The target is a CinA C-terminal domain-containing protein from Rhodopirellula, possibly just one domain of it. The binding site is a patch of short helices and adjoining loops.

Target sequence: MTTTGASANETTDPRVVATDLVSQLKQSQHRLILAESCTCGAAAAAIGSVPGASNVFCGSAVTYRETTKQAWLGITTIDLAQFTAESEEITNQMAAAILQNTPDATIAAAITGHFGPDAPPALDGVIFVAVQQRGRELETQRVVLRSSTRQARQTEATAGLLTAIQQSLIASGQTTE

Starting design, a 66-residue minibinder: SEEEEKAALFEEYAQALYKRIVLPGSGAERSAADLAQFKELFASLFREIFGTPDVEELFDDFLRRQ

Predicted structure:
């Protein structure tokens, strides 16, 4: 049950997804930088557990608070007030900013979202993921998490972020020809 | 006027930040940490809209009105 399970079950264990992602980054000669909010460094930890990650992983900025997003990524307080921190717009700005801030990186990704329990009803269990390769258009998705507990949602969101990066690498490998 | 539009925008955005950062804490009490974060954002918002850095009296007045 090797190949079918992997494609259908990519959200099960972030460390499995990270192992594949590190290989893909090496093969495509990419270096990854992250800006994490709700995952709070879990994506970086998964990547860092993989032997050889240092060749492809630049790091992660865990901008958990709005003041940290402003101070580290230069996201304006006007935009934070207008869009809220957990939004497509702020997540897109986080990815663009961390890529701009990291000249050595070739691809950036960012994530925001709510795991509950006190989330606004429309955003409970919703994440926003942005991926941007240097010189290419930013890719964005809004995902409704299937898990219901906070811990399971964090695991699912972490795997989802890593999978979104994989999808970007696969798509650009198909269109560079 | 441009000044009136800026003041209205500032008040609207300050209220949005306050409601999101300070009000959803446990119960009705303001946490000192949440207020400290909001105070930093309040000052940044003021500078972004008006370009002036000294907001201490305005912050205290805003809190009294909430």
């Amino acid at each position: 049950m090797t190949t079918t399970g992997a494609s259908a079950n990519e959200t099960t264990d972030p460390r499995v997804v990270a192992t594949d992602l590190v290989s893909q980054l090496k093969q495509s000669q990419h270096r990854l930088i992250l800006a994490e909010s709700c995952t709070c460094g879990a994506a970086a930890a998964a990547i860092g557990s993989v032997p050889g990650a240092s060749n492809v992983f630049c790091g992660s900025a865990v901008t958990y608070r709005e003041t940290t997003k402003q101070a580290w990524l230069g996201i304006t307080t006007i935009d934070l007030a207008q869009f809220t921190a957990e939004s497509e717009e702020i997540t897109n700005q986080m990815a663009a900013a961390i890529l701009q801030n990291t000249p050595d990186a070739t691809i950036a990704a960012a994530i925001t979202g709510h795991f509950g329990p006190d989330a606004p009803p429309a955003l409970d269990g919703v994440i926003f993921v942005a991926v941007q390769q240097r010189g290419r258009e930013l890719e964005t998705q809004r995902v409704v998490l299937r898990s219901s507990t906070r811990q399971a949602r964090q695991t699912e969101a972490t795997a989802g972020l890593l999978t979104a990066i994989q999808q970007s690498l696969i798509a650009s490998g198909q269109t560079t020809e | 006027s441009e000044e009136e539009e800026k003041a209205a925008l500032f008040e609207e955005y300050a209220q949005a930040l306050y409601k999101r950062i300070v009000l959803p804490g446990s119960g009705a009490e303001r946490s000192a940490a949440d207020l400290a974060q909001f105070k930093e954002l309040f000052a940044s918002l003021f500078r972004e809209i008006f370009g002036t850095p000294d907001v201490e009296e305005l912050f205290d007045d805003f809190l009294r009105r909430q």

One side of the target site is polar, with R65, E66, T67 and Q70. The other offers more nonpolar surface, along T76, T77, I78, L80, A81, Q82 and T84. The binder lays its first two helices across this patch. All structures and effects on binding here come from calculation rather than experiment. Each mutant is made from the current lead, which at first is the starting design.

Q: Binder Y13, on helix 1, rests against target I78, A81 and Q82. What does Y13->L do?

A: Computed binding goes down sharply, and the model finds no reliable placement for the binder. In this background, the smaller leucine may cover too little of the surface that the ring covered.

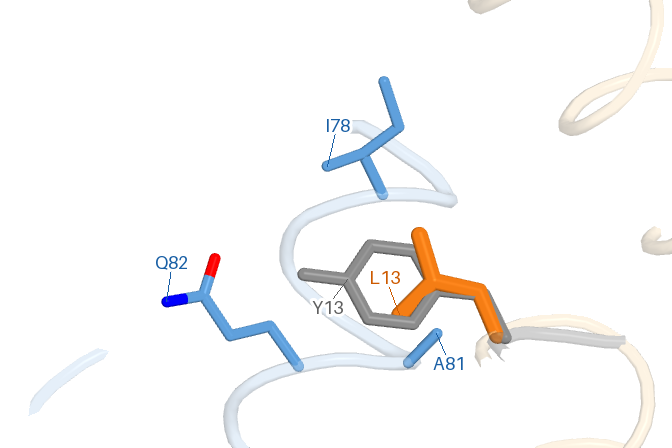
Y13->L, overlaid on the earlier pose by target I78, A81 and Q82, with the old side chain gray, the new one orange and target residues blue. The close-ups each come from a single predicted structure, whose polar contacts are dashed; the description keeps to bonds found in a majority of the models.

Q: Suppose Y13->L comes with Q37->E and T52->V. Binder Q37, on helix 2, touches target R65 and T67 and hydrogen-bonds to the backbone of E66 and T67, while binder T52 sits in a loop without steady contact. What follows?

A: A large predicted loss, again with no settled placement. Y13->L could account for it, but the three effects cannot be separated.

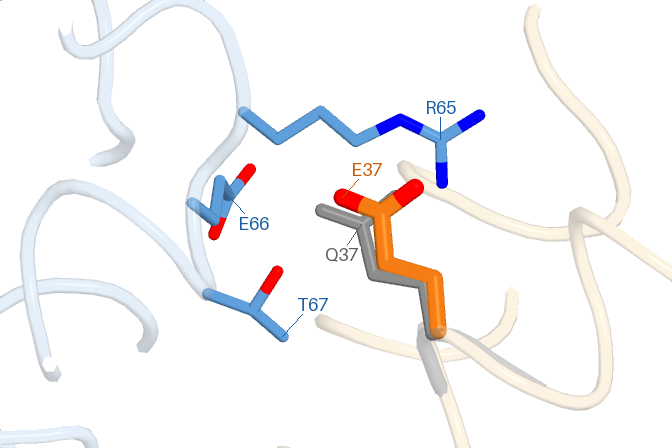
Q37->E, overlaid on the earlier pose beside target R65, E66 and T67.

Q: What about E4->A, at a helix 1 position with no lasting target contact?

A: It is predicted to be harmless, but brings no gain and is not kept. Alanine does not engage the target either.

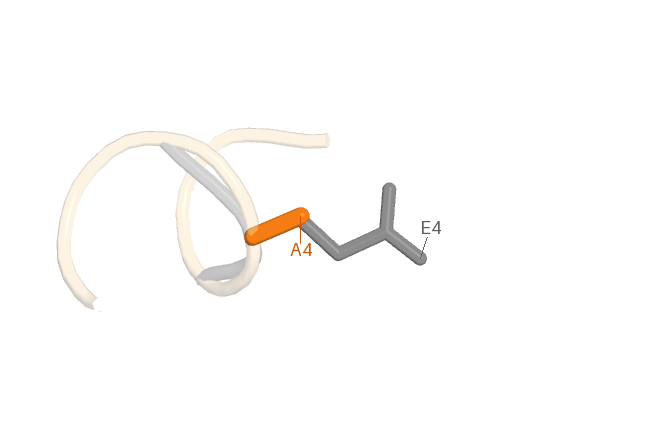
E4->A, with no target residue close enough to draw.

Q: On helix 2, binder L41 touches target E66, T67 and T77, binder L45 touches T77 and I78, and binder I49 touches I78. How do L41->I, L45->F and I49->K fare together?

A: The mutant is far less likely to bind, by the model, and has no dependable bound arrangement. Reshaping two side chains and charging a third probably disrupts a fitted nonpolar surface, though no single mutation can be blamed.

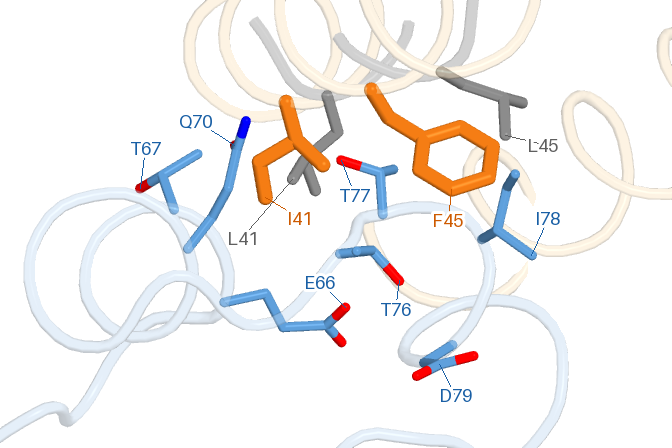
L41->I and L45->F, overlaid on the earlier pose near target residues including E66, T67, T77 and I78.

Q: Now combine Y13->L, A16->K and Q37->E. Binder Y13 meets target I78, A81 and Q82, binder A16 on helix 1 grazes A81, and binder Q37 meets R65 through T67. Which way does this go?

A: Computed binding goes up, and this mutant becomes the current lead. Binder E37 forms a salt bridge with target R65, binder L13 still covers I78 and A81, and binder K16 brushes A81 and Q82. The charge pair plausibly helps, yet L13 and E37 were also in the unsuccessful mutant with V52. Context evidently matters, and the faint contacts of K16 do not explain how.

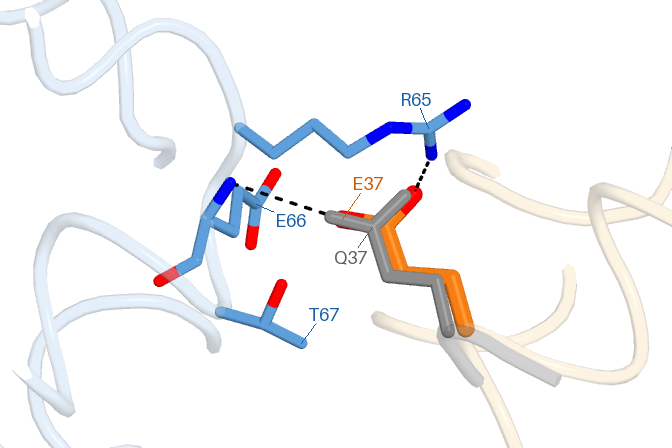
Q37->E beside target R65, E66 and T67.

Q: Binder I21, on helix 1, now only just reaches target E66. What comes of I21->H?

A: A predicted gain, and H21 joins the current lead. Histidine lies against target E66 and hydrogen-bonds to it, probably suiting a carboxylate better than a hydrocarbon does. Binder R20 trades its salt bridge with target E66 for packing and a backbone hydrogen bond at A81. Binder L13 picks up target Q82, and binder S44 loses its hydrogen bond to target Q70.

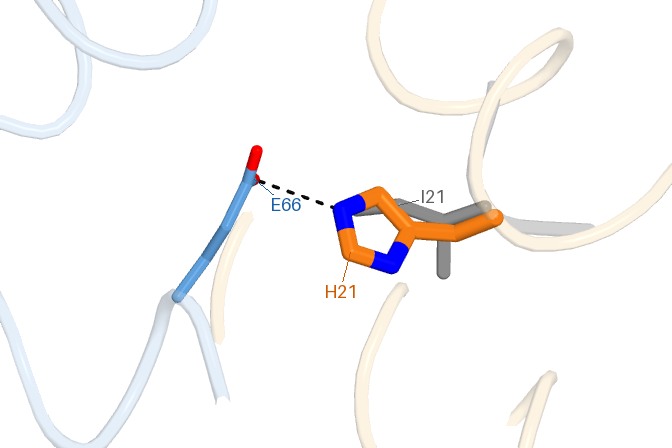
I21->H beside target E66.

Q: Binder K16 skims target A81 and Q82, binder L17 sits on A81, and binder E37 pairs with R65. What happens with K16->F, L17->K and E37->R?

A: Computed binding goes down steeply, leaving no trustworthy placement. Arginine may be repelled by target R65, and lysine may be a poor neighbor for the methyl group of target A81, but neither mutation is tested alone.

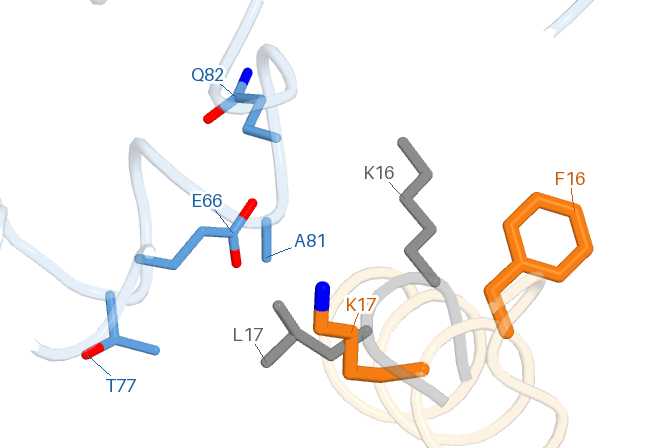
L17->K and K16->F, overlaid on the earlier pose by target E66, T77, A81 and Q82.

Q: Binder E5, on helix 1, has no steady target partner. Does reversing its charge with E5->R matter?

A: Computed binding holds level, and the current lead stays. Arginine finds no partner either.

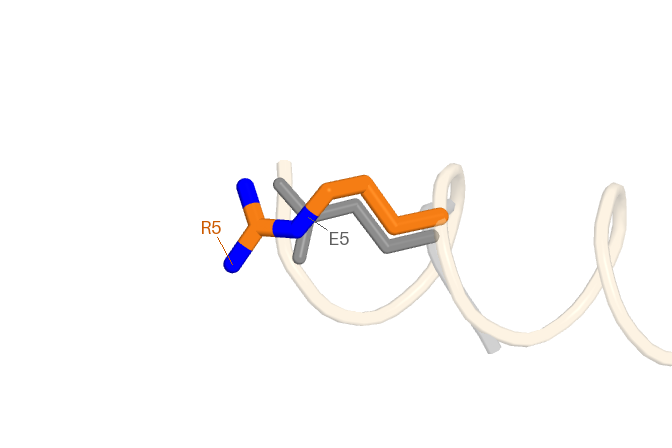
E5->R, with no target residue within drawing range.

Q: And A32->E, which adds a charge to helix 2 where alanine makes no regular target contact?

A: The prediction is essentially unchanged, so A32 stays. Glutamate also remains outside the interface.

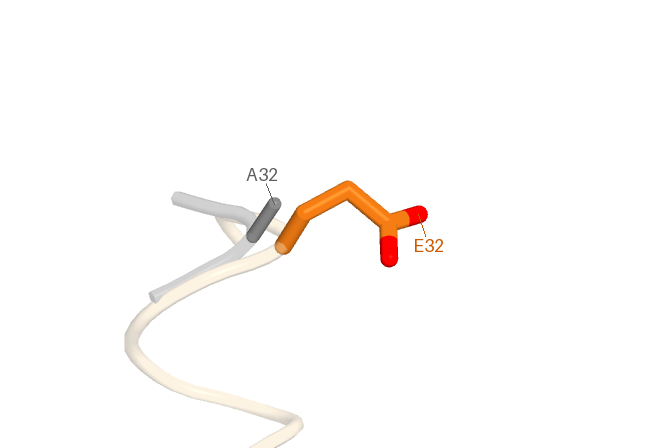
A32->E, with no target residue near enough to show.

Q: Binder E12 on helix 1, F46 on helix 2 and T52 in a loop all lack steady target contacts. What do E12->K, F46->H and T52->V do together?

A: The set is predicted to be helpful, and all three enter the current lead. None of the new side chains holds on to the target, although binder R20 regains its salt bridge with target E66. An indirect effect on the binder's shape or charge is possible, but the contacts do not identify which mutation matters.

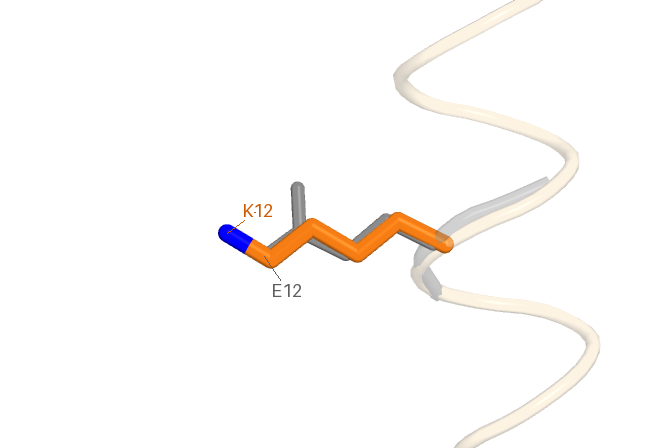
E12->K, with no target residue close enough to appear.

Q: Binder S26 lies in a loop, off the interface. What does S26->K change?

A: The mutant is about as likely to bind, by the model, and is set aside. Lysine gains no stable contact, and binder R20 loses its hydrogen bond to the backbone of target A81 at no evident cost.

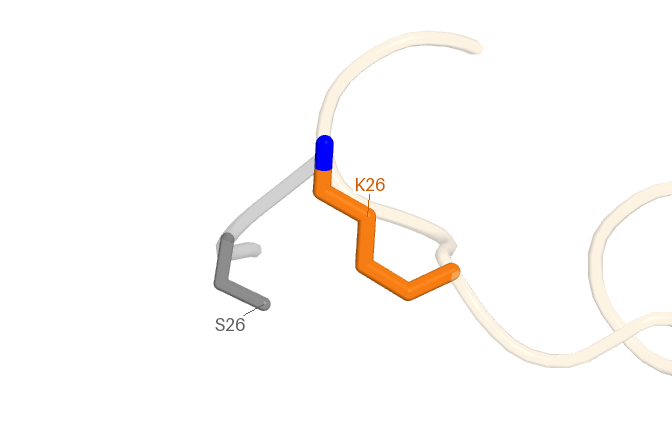
S26->K, with the old binder overlaid on the new pose and no target residue in range.

Q: Binder E5 still has no target partner, but helix 1 now carries K12. How does E5->R fare here?

A: It is again neutral in the prediction and is not kept. Arginine still makes no lasting contact.

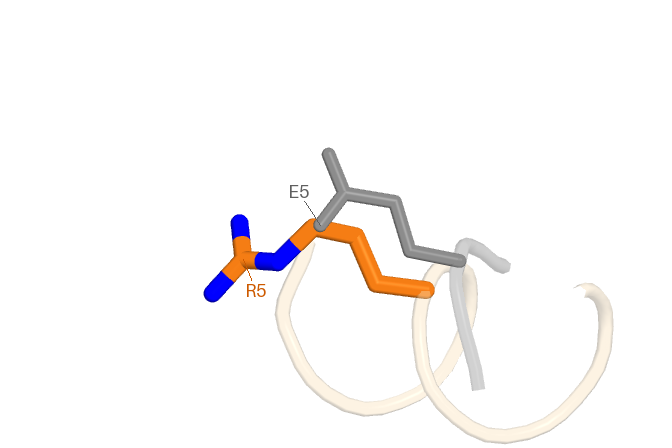
E5->R, with no target residue nearby to draw.

Q: Binder A43, on helix 2, does not steadily touch the target. What if it grows, with A43->R?

A: Computed binding hardly moves, so A43 remains. Arginine forms no steady contact, and binder E40 slips off target T67 without apparent penalty.

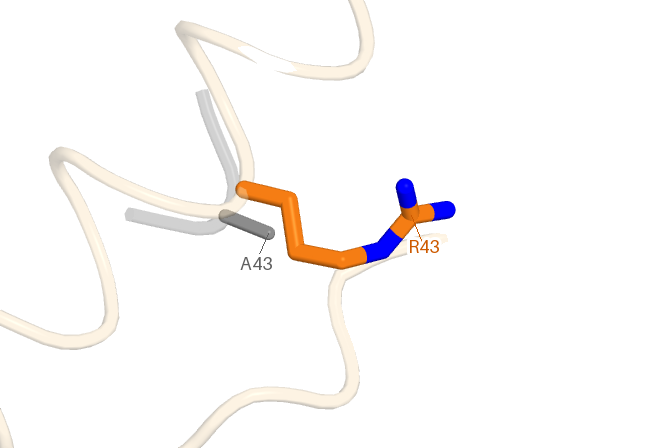
A43->R, with no target residue near enough to include.

Q: Binder E37 lies against target R65 and T67, with a salt bridge to R65 and a hydrogen bond to the backbone of E66. What is the effect of E37->Y?

A: This mutant is more likely to bind, by the model, and becomes the current lead. Tyrosine gives up the salt bridge but still lies against target R65 and T67, and it hydrogen-bonds to the backbone of E66 and T67 and to the E66 side chain. These bonds and the broad ring probably outweigh the lost charge pair. Meanwhile, binder H21 and L41 stop packing against target E66, and L41 also leaves target T67.

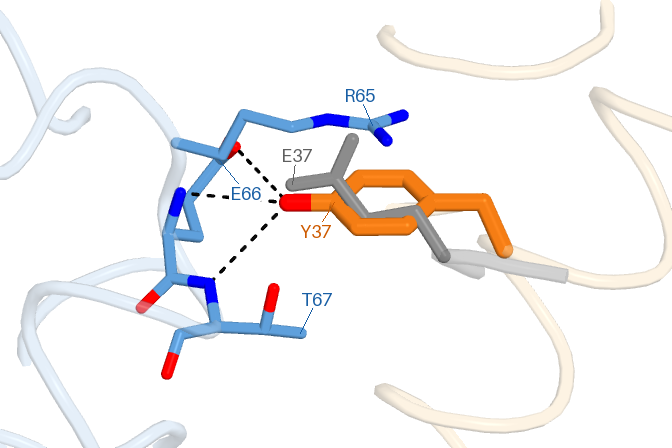
E37->Y beside target R65, E66 and T67.

Q: Binder S31 is a loop residue with no persistent target contact. What about S31->R?

A: There is neither a predicted gain nor a loss, and S31 stays. Arginine remains unengaged, while binder E40 loses touch with target T67.

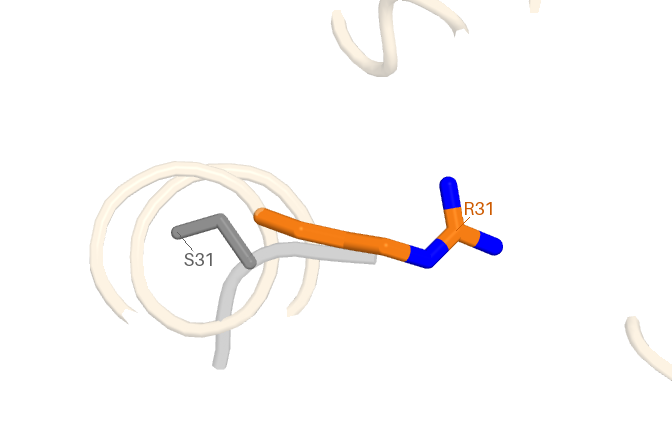
S31->R, with no target residue close enough to show.

Q: Binder R47, on helix 2, has no regular target partner. Does removing its charge with R47->Q make a difference?

A: The mutation is predicted to be harmless, but is not carried forward. Glutamine likewise stays out of the interface.

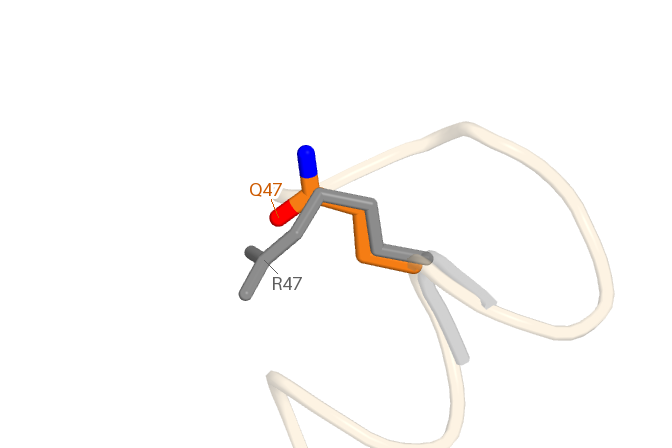
R47->Q, with no target residue in drawing range.

The best design overall is the current lead that emerges from E37->Y. It carries E12->K, Y13->L, A16->K, I21->H, Q37->Y, F46->H and T52->V relative to the start, with a large predicted gain in binding and a confidently modelled interface.

Final sequence: SEEEEKAALFEKLAQKLYKRHVLPGSGAERSAADLAYFKELFASLHREIFGVPDVEELFDDFLRRQ

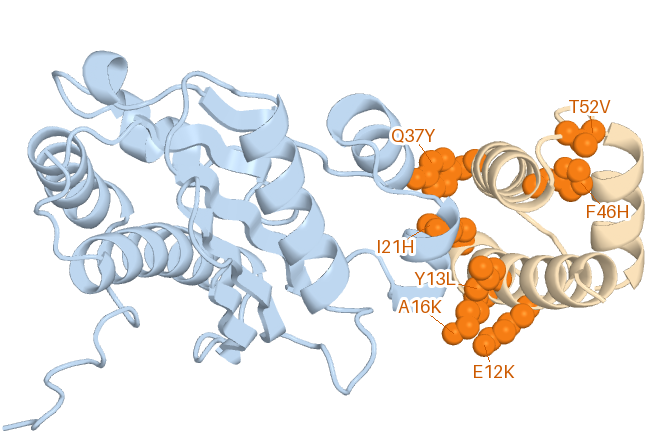
The whole final complex, with the target pale blue, the binder pale orange and side chains that differ from the start as orange spheres.

On the polar side of this target, the predictions favor hydrogen-bonding rings: tyrosine at binder position 37, against target R65, E66 and T67, and histidine at position 21, facing E66. On the other side, they favor keeping aliphatic side chains, with binder L17 on target A81 and binder L41, L45 and I49 over target T77 and I78. Binder S44 and E48 add hydrogen bonds around target T77, and binder R20 rests on target T84, though none of these three is varied.

Binder position 13 needs to cover target I78 and A81, and leucine there is favored only alongside certain other mutations. The predictions argue against combinations that put lysine into the nonpolar contacts at positions 17 or 49, or arginine opposite target R65. Single charge changes away from the interface leave computed binding about where it was.